# An antibody Fv against a Paenibacillus heme-binding protein

The starting design was an antibody Fv seated against a helix near the N-terminus of a heme-binding protein from Paenibacillus. Every structure and binding effect described here was computed, and none was measured.

Target sequence: MELTRRQTETLDAIQLFIDRHGYAPSTRELGAELGISSTSTIHGLLMQLKKKGRISWEPAQSRTLRVVQHAG

Starting design: VH: EVKLVESGGGLVKPGGSLKLSCAASGFTVSNYWMSWVRQSPEKRLEWVAEVIRTPGTAYYPDTVTGRFTISRDNAKNILYLEMSSLRSEDTAMYYCTRVRLGIRSGNGFDYWGQGTLVTVSA VL: DILLTQSPASLSASVGETVTITCRASENVENELAWYQQKQGKSPQLLVYNADNLAEGVPSRFSGSGSDTQFSLKINTLQPEDFGTYYCQHGLSIPVTFGGGTKLEIK

Structure prediction before any mutation:
């Protein structure tokens, strides 16, 4: 599973947010961590990470984003 | 004031080992991606190691995979590069670098140390 | 691996001239391209990130342009301190790679 460095940066930010807060970031909070204001850009990054098996979430439920720990 | 200072370079024989250090000040090493970049005598630049903020995650090019290990000591705010099975083509100036983060930053290297010279010669 | 080909490999120019250095990527790197300046005896310094954004403190006579596979660094009205070697670098994916450099010498 090869990630671009931008995708790696996104995954890194999700993991660190969860580590710091104890809960998953919202799309808006993740955008703030990455310096991205575009919701569609954030969603595109998340969809790529999900496609590559690195994250998952529950559709239509907030704050369910999680990092898949055994992607290797 | 961000500052990176490399040390630990020197002359080693082929097959030898060396551990480089990079003392960082003005920022916390664990909050950034950190890299090592080397410059050959022919002035070619090559990225050789990177560690991201997530603990235990590091990346290497094929030229050094299995021989080089990047790590950091968060308590001391120091980045390391352990090099083994050294070859003459590893002769270079080794720079410690900090990676720019953020969607608009392109992951470029915004701070570089002065470098430490590694010479691998029989 | 993504190969970055810089041209020219070297050039001579006079103070006050305008020069352009190019960098071609073997694959699409989007806007994930940076430019560095290395003066004789010094470490490289970041000039441009994301193809066209000047790093902090870089004079406005420098400008970056391009996207995808074709990029340029332009230096207007060369100053004595601009002579040295310039490198492009992509940051799209690993391995991160650099161009071979362009040595800018005083005529």
């Amino acid at each position: 599973m090869e990630l671009t460095r931008r995708q790696t940066e996104t995954l890194d930010a999700i993991q660190l947010f969860i580590d710091r807060h104890g809960y998953a970031p919202s799309t808006r909070e993740l955008g703030a961590e990455l310096g991205i204001s575009s919701t569609s850009t954030i969603h595109g990054l998340l969809m790529q990470l999900k496609k590559k098996g690195r994250i998952s979430w529950e559709p239509a439920q907030s704050r369910t984003l999680r990092v898949v720990q055994h992607a290797g | 004031e961000v500052k990176l200072v490399e040390s630990g370079g020197g002359l080693v024989k082929p097959g030898g080992s060396l551990k480089l250090s990079c003392a960082a000040s003005g920022f916390t090493v664990s909050n950034y991606w950190m890299s090592w970049v080397r410059q050959s005598p022919e002035k070619r630049l090559e990225w050789v190691a990177e560690v991201i903020r997530t603990p235990g995650t590091a990346y290497y090019p094929d030229t050094v995979t299995g021989r080089f290990t990047i790590s950091r000591d968060n308590a001391k705010n120091i980045l390391y590069l352990e090099m083994s099975s050294l070859r003459s083509e590893d002769t270079a100036m080794y720079y410690c670098t900090r990676v720019r983060l953020g969607i608009r930053s392109g992951n470029g290297f915004d701070y570089w140390g002065q470098g430490t010279l590694v010479t691998v010669s029989a | 691996d993504i190969l970055l080909t810089q041209s020219p490999a070297s050039l001579s120019a006079s103070v006050g001239e305008t020069v352009t250095i190019t960098c071609r990527a073997s694959e699409n790197v989007e806007n994930e391209l940076a430019w560095y300046q290395q003066k004789q005896g010094k470490s490289p310094q970041l000039l441009v990130y994301n193809a066209d954004n000047l790093a902090e403190g870089v004079p406005s006579r420098f400008s970056g342009s391009g996207s995808d596979t074709q990029f340029s660094l332009k230096i207007n009205t060369l100053q004595p301190e601009d002579f040295g070697t310039y490198y492009c670098q992509h940051g799209l994916s690993i391995p991160v790679t650099f161009g071979g450099g362009t040595k800018l010498e005083i005529k």

Binder residues are marked VH or VL and numbered sequentially along each chain; unmarked residues belong to the target.

VH W33 lay across R5, T8 and E9, and hydrogen-bonded to D12, as did VH R53 and VH T54. Salt bridges joined R5 to VH E50, R6 to VL E32, and D12 to VH R53. From CDR-H3, VH I103 reached past R6 to L34, G35 and I36.

## CDR-H3 beside R5 and R6

The first variant was VH N107L. The asparagine rested against R5 and shared a backbone hydrogen bond with it. The mutation deserved a look because it improved predicted binding. Leucine kept both interactions and also packed against R6, probably because a nonpolar side chain suited the aliphatic stems of the arginines. It was carried forward.

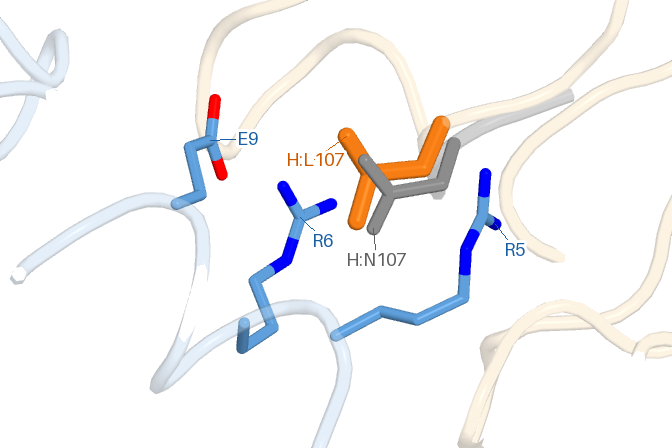
VH N107L beside R5, R6 and E9, with the old side chain in gray, the new one in orange and target residues in blue. Dashes in these pictures mark polar contacts in a single prediction; the text counts only contacts that most of the models share.

VH L107T then put a short, branched, polar residue where that leucine met R5 and R6. With it, the Fv was predicted to bind far less readily. Threonine made no lasting contact, and the backbone hydrogen bonds from VH G102 to R6 and from VH I103 to L34 disappeared, along with the packing of VH R53 against D12. Leucine, which apparently helped seat the whole loop, stayed.

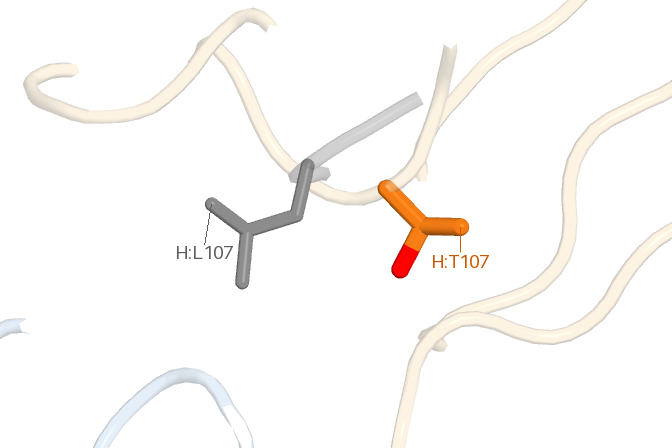
VH L107T, with the earlier binder superimposed on the new pose.

## The rim around the target helix

The next variant paired VH Y59M with VH G102T. The tyrosine lay against T8, and the glycine backbone hydrogen-bonded to R6 and E9. Binding was expected to fall sharply, and the pair was dropped. The Fv could not be placed reliably, so there were no new contacts to read. Threonine may have crowded the loop, or the aromatic ring may have been missed.

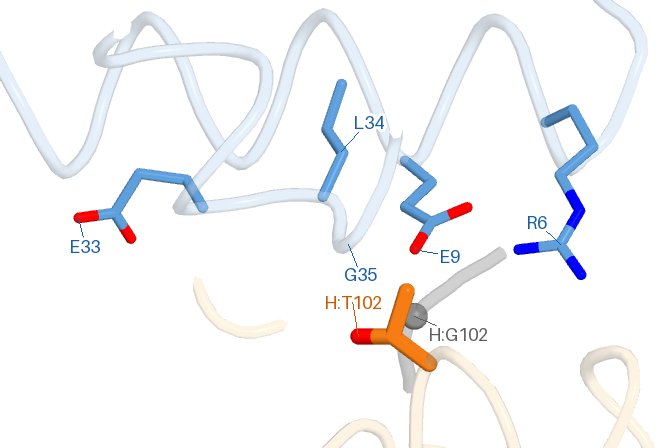
VH G102T among R6, E9, E33, L34 and G35.

VH R53H came with VL I94N. The arginine formed a salt bridge with D12 and packed against D12 and L16, while the isoleucine touched R5. With these mutations, binding was likely to be poorer, and neither was kept. Histidine preserved the packing and hydrogen-bonded to D12, but the salt bridge was gone; asparagine still touched R5. Losing the charge pair was a plausible cause, though the VL mutation could have contributed.

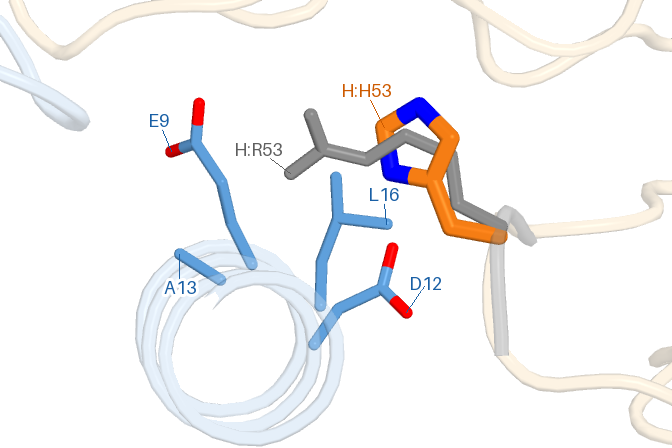
VH R53H with E9, D12, A13 and L16.

VH G106K and VL V96I enlarged a glycine that grazed R6 and a valine that sat against R5. The pair was of interest because it severely impaired predicted binding. No dependable arrangement of the complex emerged, and both were discarded. Extra bulk near the target's arginines, or another positive charge there, could have been responsible.

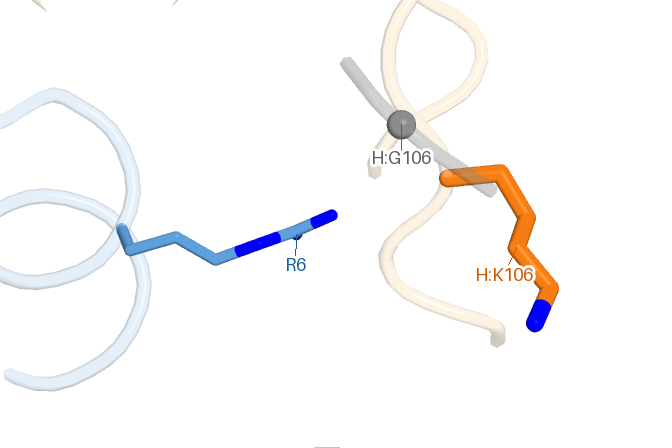
VH G106K near R6, with the variant superimposed on the earlier design's pose.

VH G106E, made alone, put an acid in place of the same glycine beside R6. The Fv now bound less readily in the prediction, despite a new backbone hydrogen bond to R5. The contacts did not explain the loss. Since variants with either charge fared worse, the loop may have needed glycine's small size or flexibility, and glycine remained.

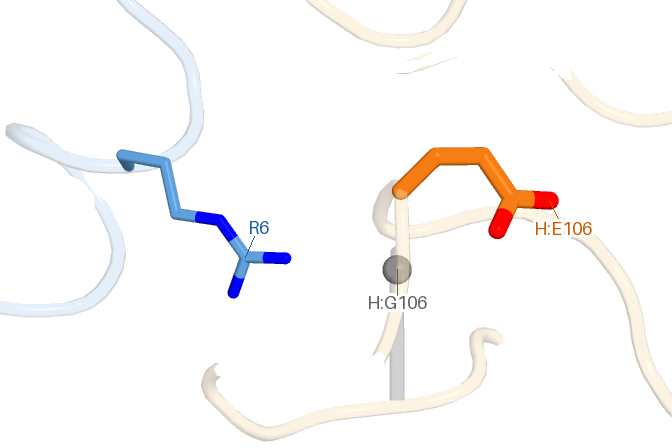
VH G106E next to R6.

## The helix face at T8, E9 and D12

VH I52V removed one carbon from a side chain that packed against D12 in the best design so far. The calculation had binding falling, so isoleucine was retained. Valine still touched D12, leaving no obvious explanation, although it may have filled the space less snugly.

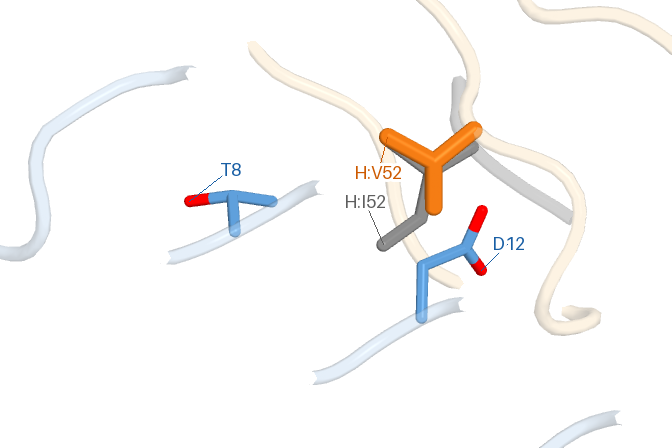
VH I52V facing T8 and D12.

VH Y59L and VH L101N replaced the tyrosine on T8 and a leucine that only brushed E9. Binding was likely to be much poorer with this pair, which was set aside. The modelled complex was too uncertain to interpret. Tyrosine had the more substantial contact to lose, but the effects of the two mutations could not be separated.

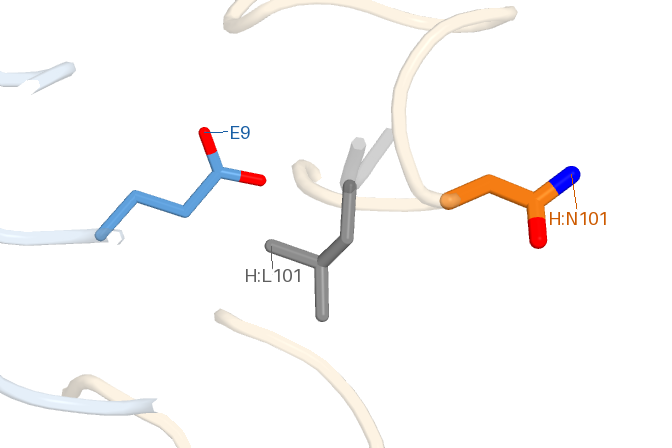
VH L101N near E9, with the variant overlaid on the earlier design's pose.

VH I52R was combined with VL L92F. The isoleucine leaned on D12, and the leucine made a main-chain hydrogen bond to the backbone of R5. This variant merited attention for a large loss of predicted binding. It had no trustworthy pose and was not kept. Arginine near D12 might seem attractive, but VH R53 already paired with that acid, and either larger side chain may have been hard to accommodate.

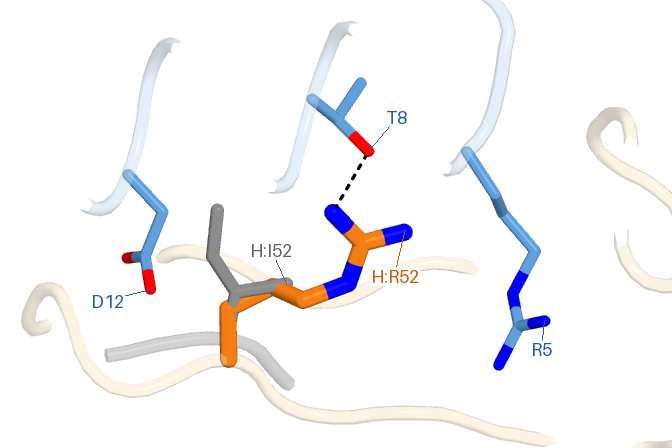
VH I52R with R5, T8 and D12.

VH W33N exchanged the tryptophan spanning R5, T8, E9 and D12 for a small amide. So altered, the Fv was predicted to bind far less readily, and its position on the target became uncertain. Asparagine presumably could not reproduce an indole that both covered the helix face and hydrogen-bonded to D12. Tryptophan stayed.

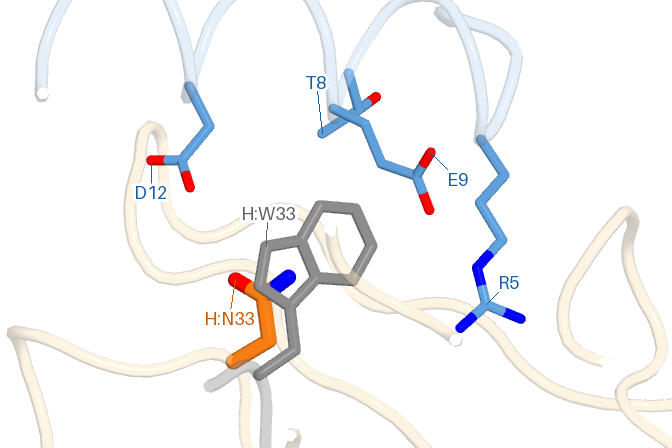
VH W33N against R5, T8, E9 and D12.

## R6 and the tip of CDR-H3

VL E32D shortened the acid that formed a salt bridge with R6. Binding was expected to drop steeply, and glutamate was kept. No reliable complex was obtained. Because the charge was unchanged, the likeliest reading was that glutamate's reach and geometry mattered.

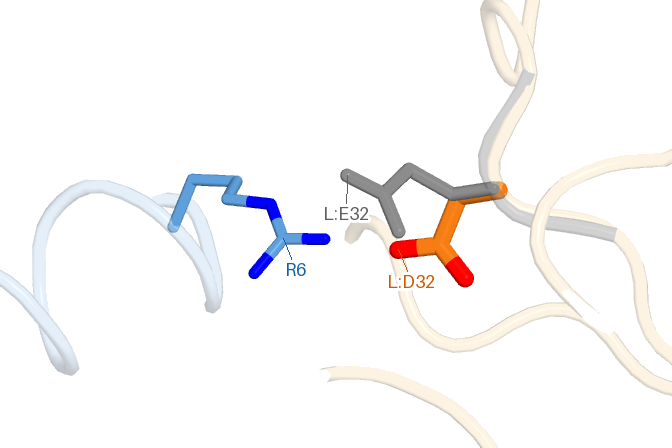
VL E32D near R6, with the variant placed on the earlier design's pose.

VH S105K replaced a serine in only glancing contact with R6. With lysine there, predicted binding was better, and the mutation joined VH N107L in the best design so far. Lysine itself made no persistent contact, but VH I103 gained packing against L34. The benefit may therefore have been indirect, through the way the loop tip settled.

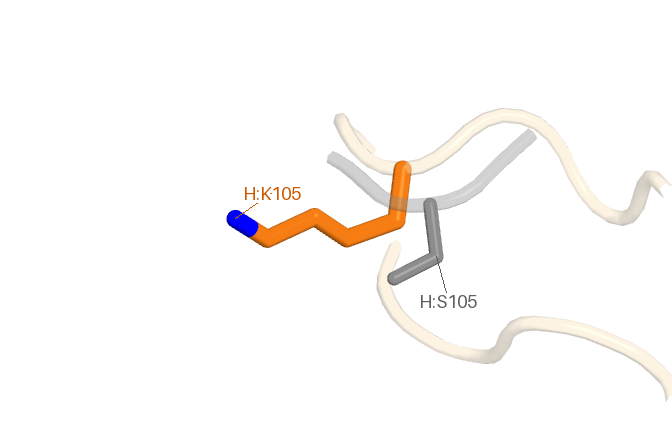
VH S105K, with no target residue near enough to be shown.

VH G102P and VH L107P introduced two prolines into CDR-H3. The glycine had backbone hydrogen bonds to R6 and E9; the leucine had one to R5 and packed against R5 and R6. The variant was instructive because it greatly impaired modelled binding. VH P102 lay against L34, and VH P107 scarcely reached R5. VH I103 gained contacts with R5 and E9 but lost its hold on L34 and its hydrogen bond to R6. Proline restricts the backbone and lacks an amide hydrogen, so either mutation could have reshaped the loop. Neither was retained.

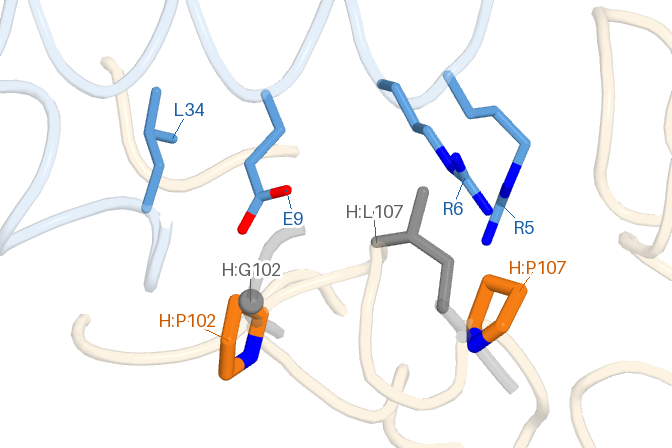
VH G102P and VH L107P with R5, R6, E9 and L34.

VH I103F and VH R104K changed neighbours at the loop tip. The isoleucine packed against L34, I36 and L45, with backbone hydrogen bonds to R6 and L34, and the arginine rested on I36. Carrying both, the Fv was predicted to bind more readily. Phenylalanine kept the isoleucine's contacts and added packing against R6 and E9, while lysine merely skimmed G35. The ring plausibly filled this largely hydrophobic patch better, but neither mutation was tested alone. Both were carried forward.

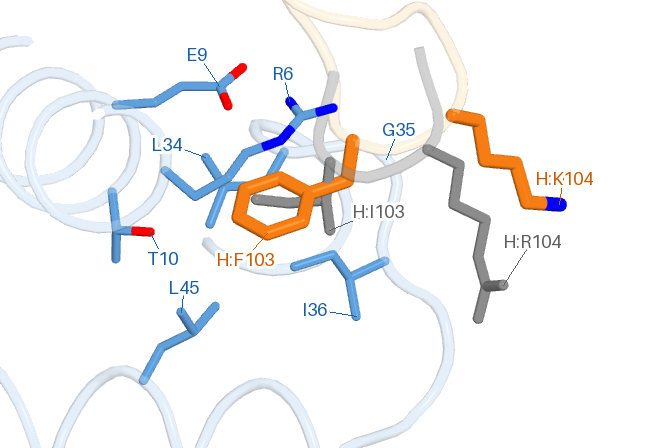
VH I103F and VH R104K among R6, E9, T10, L34, G35, I36 and L45.

## Around the start of the helix

VH Y59I and VL E32H replaced the tyrosine on T8 and the glutamate that packed and paired with R6. Binding was likely to be far poorer, and the variant was dropped without a credible pose to inspect. Histidine could not supply the negative charge, which fitted the sensitivity seen with VL E32D, though removing the tyrosine may also have hurt.

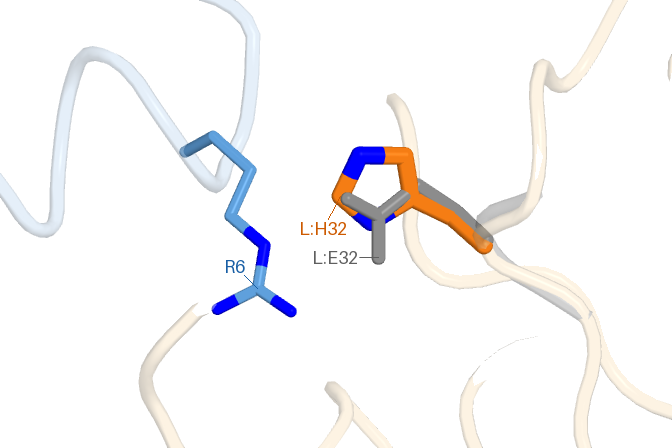
VL E32H beside R6, with the variant superimposed on the earlier design's pose.

VH V99F enlarged a valine that only just reached R5. The expectation was for binding to fall, so valine stayed. Phenylalanine did pack against R5, and VH L101 gained packing against E9, but VH L107 lost both its packing and its backbone hydrogen bond with R5. The ring seemed to displace a more useful interaction than it supplied.

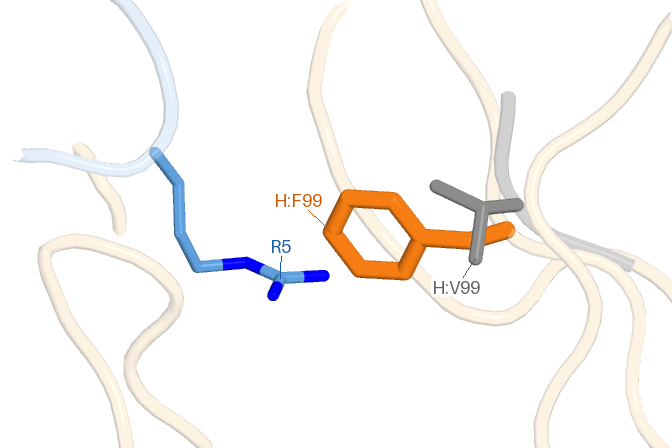
VH V99F next to R5.

## The interface as a whole

The best design overall carried VH I103F, VH R104K, VH S105K and VH N107L, all in CDR-H3. Its predicted binding was far better than that of the start, and its interface was modelled with confidence. It also showed hydrogen bonds from VH N31 to R20 and from VL N50 to R6.

Final design: VH: EVKLVESGGGLVKPGGSLKLSCAASGFTVSNYWMSWVRQSPEKRLEWVAEVIRTPGTAYYPDTVTGRFTISRDNAKNILYLEMSSLRSEDTAMYYCTRVRLGFKKGLGFDYWGQGTLVTVSA VL: DILLTQSPASLSASVGETVTITCRASENVENELAWYQQKQGKSPQLLVYNADNLAEGVPSRFSGSGSDTQFSLKINTLQPEDFGTYYCQHGLSIPVTFGGGTKLEIK

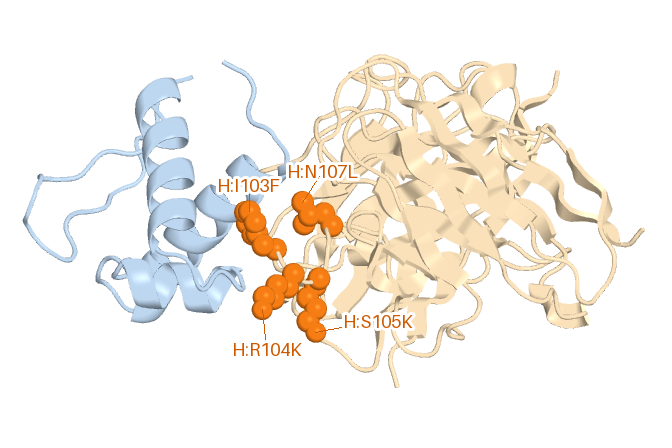
The final complex, with the target in pale blue, the binder in pale orange and side chains that differ from the start as orange spheres.

The predictions favored a binder that met R5 and R6 with both charge and nonpolar surface: glutamates at VH 50 and VL 32 for the salt bridges, and leucine at VH 107 for packing. Along the helix they favored tryptophan at VH 33 and isoleucine at VH 52. On the weaker evidence of paired mutations, they also preferred arginine at VH 53 against D12, tyrosine at VH 59 against T8, and phenylalanine at VH 103 against L34, I36 and L45. Lysine suited VH 105 despite making no steady contact.

They disfavored shortening the VL 32 acid, shrinking VH W33 or VH I52, and putting a bulky ring at VH 99. CDR-H3 fared best with its glycines at VH 102 and VH 106 intact and without the proline pair, probably because this target was held by the loop's backbone as well as its side chains.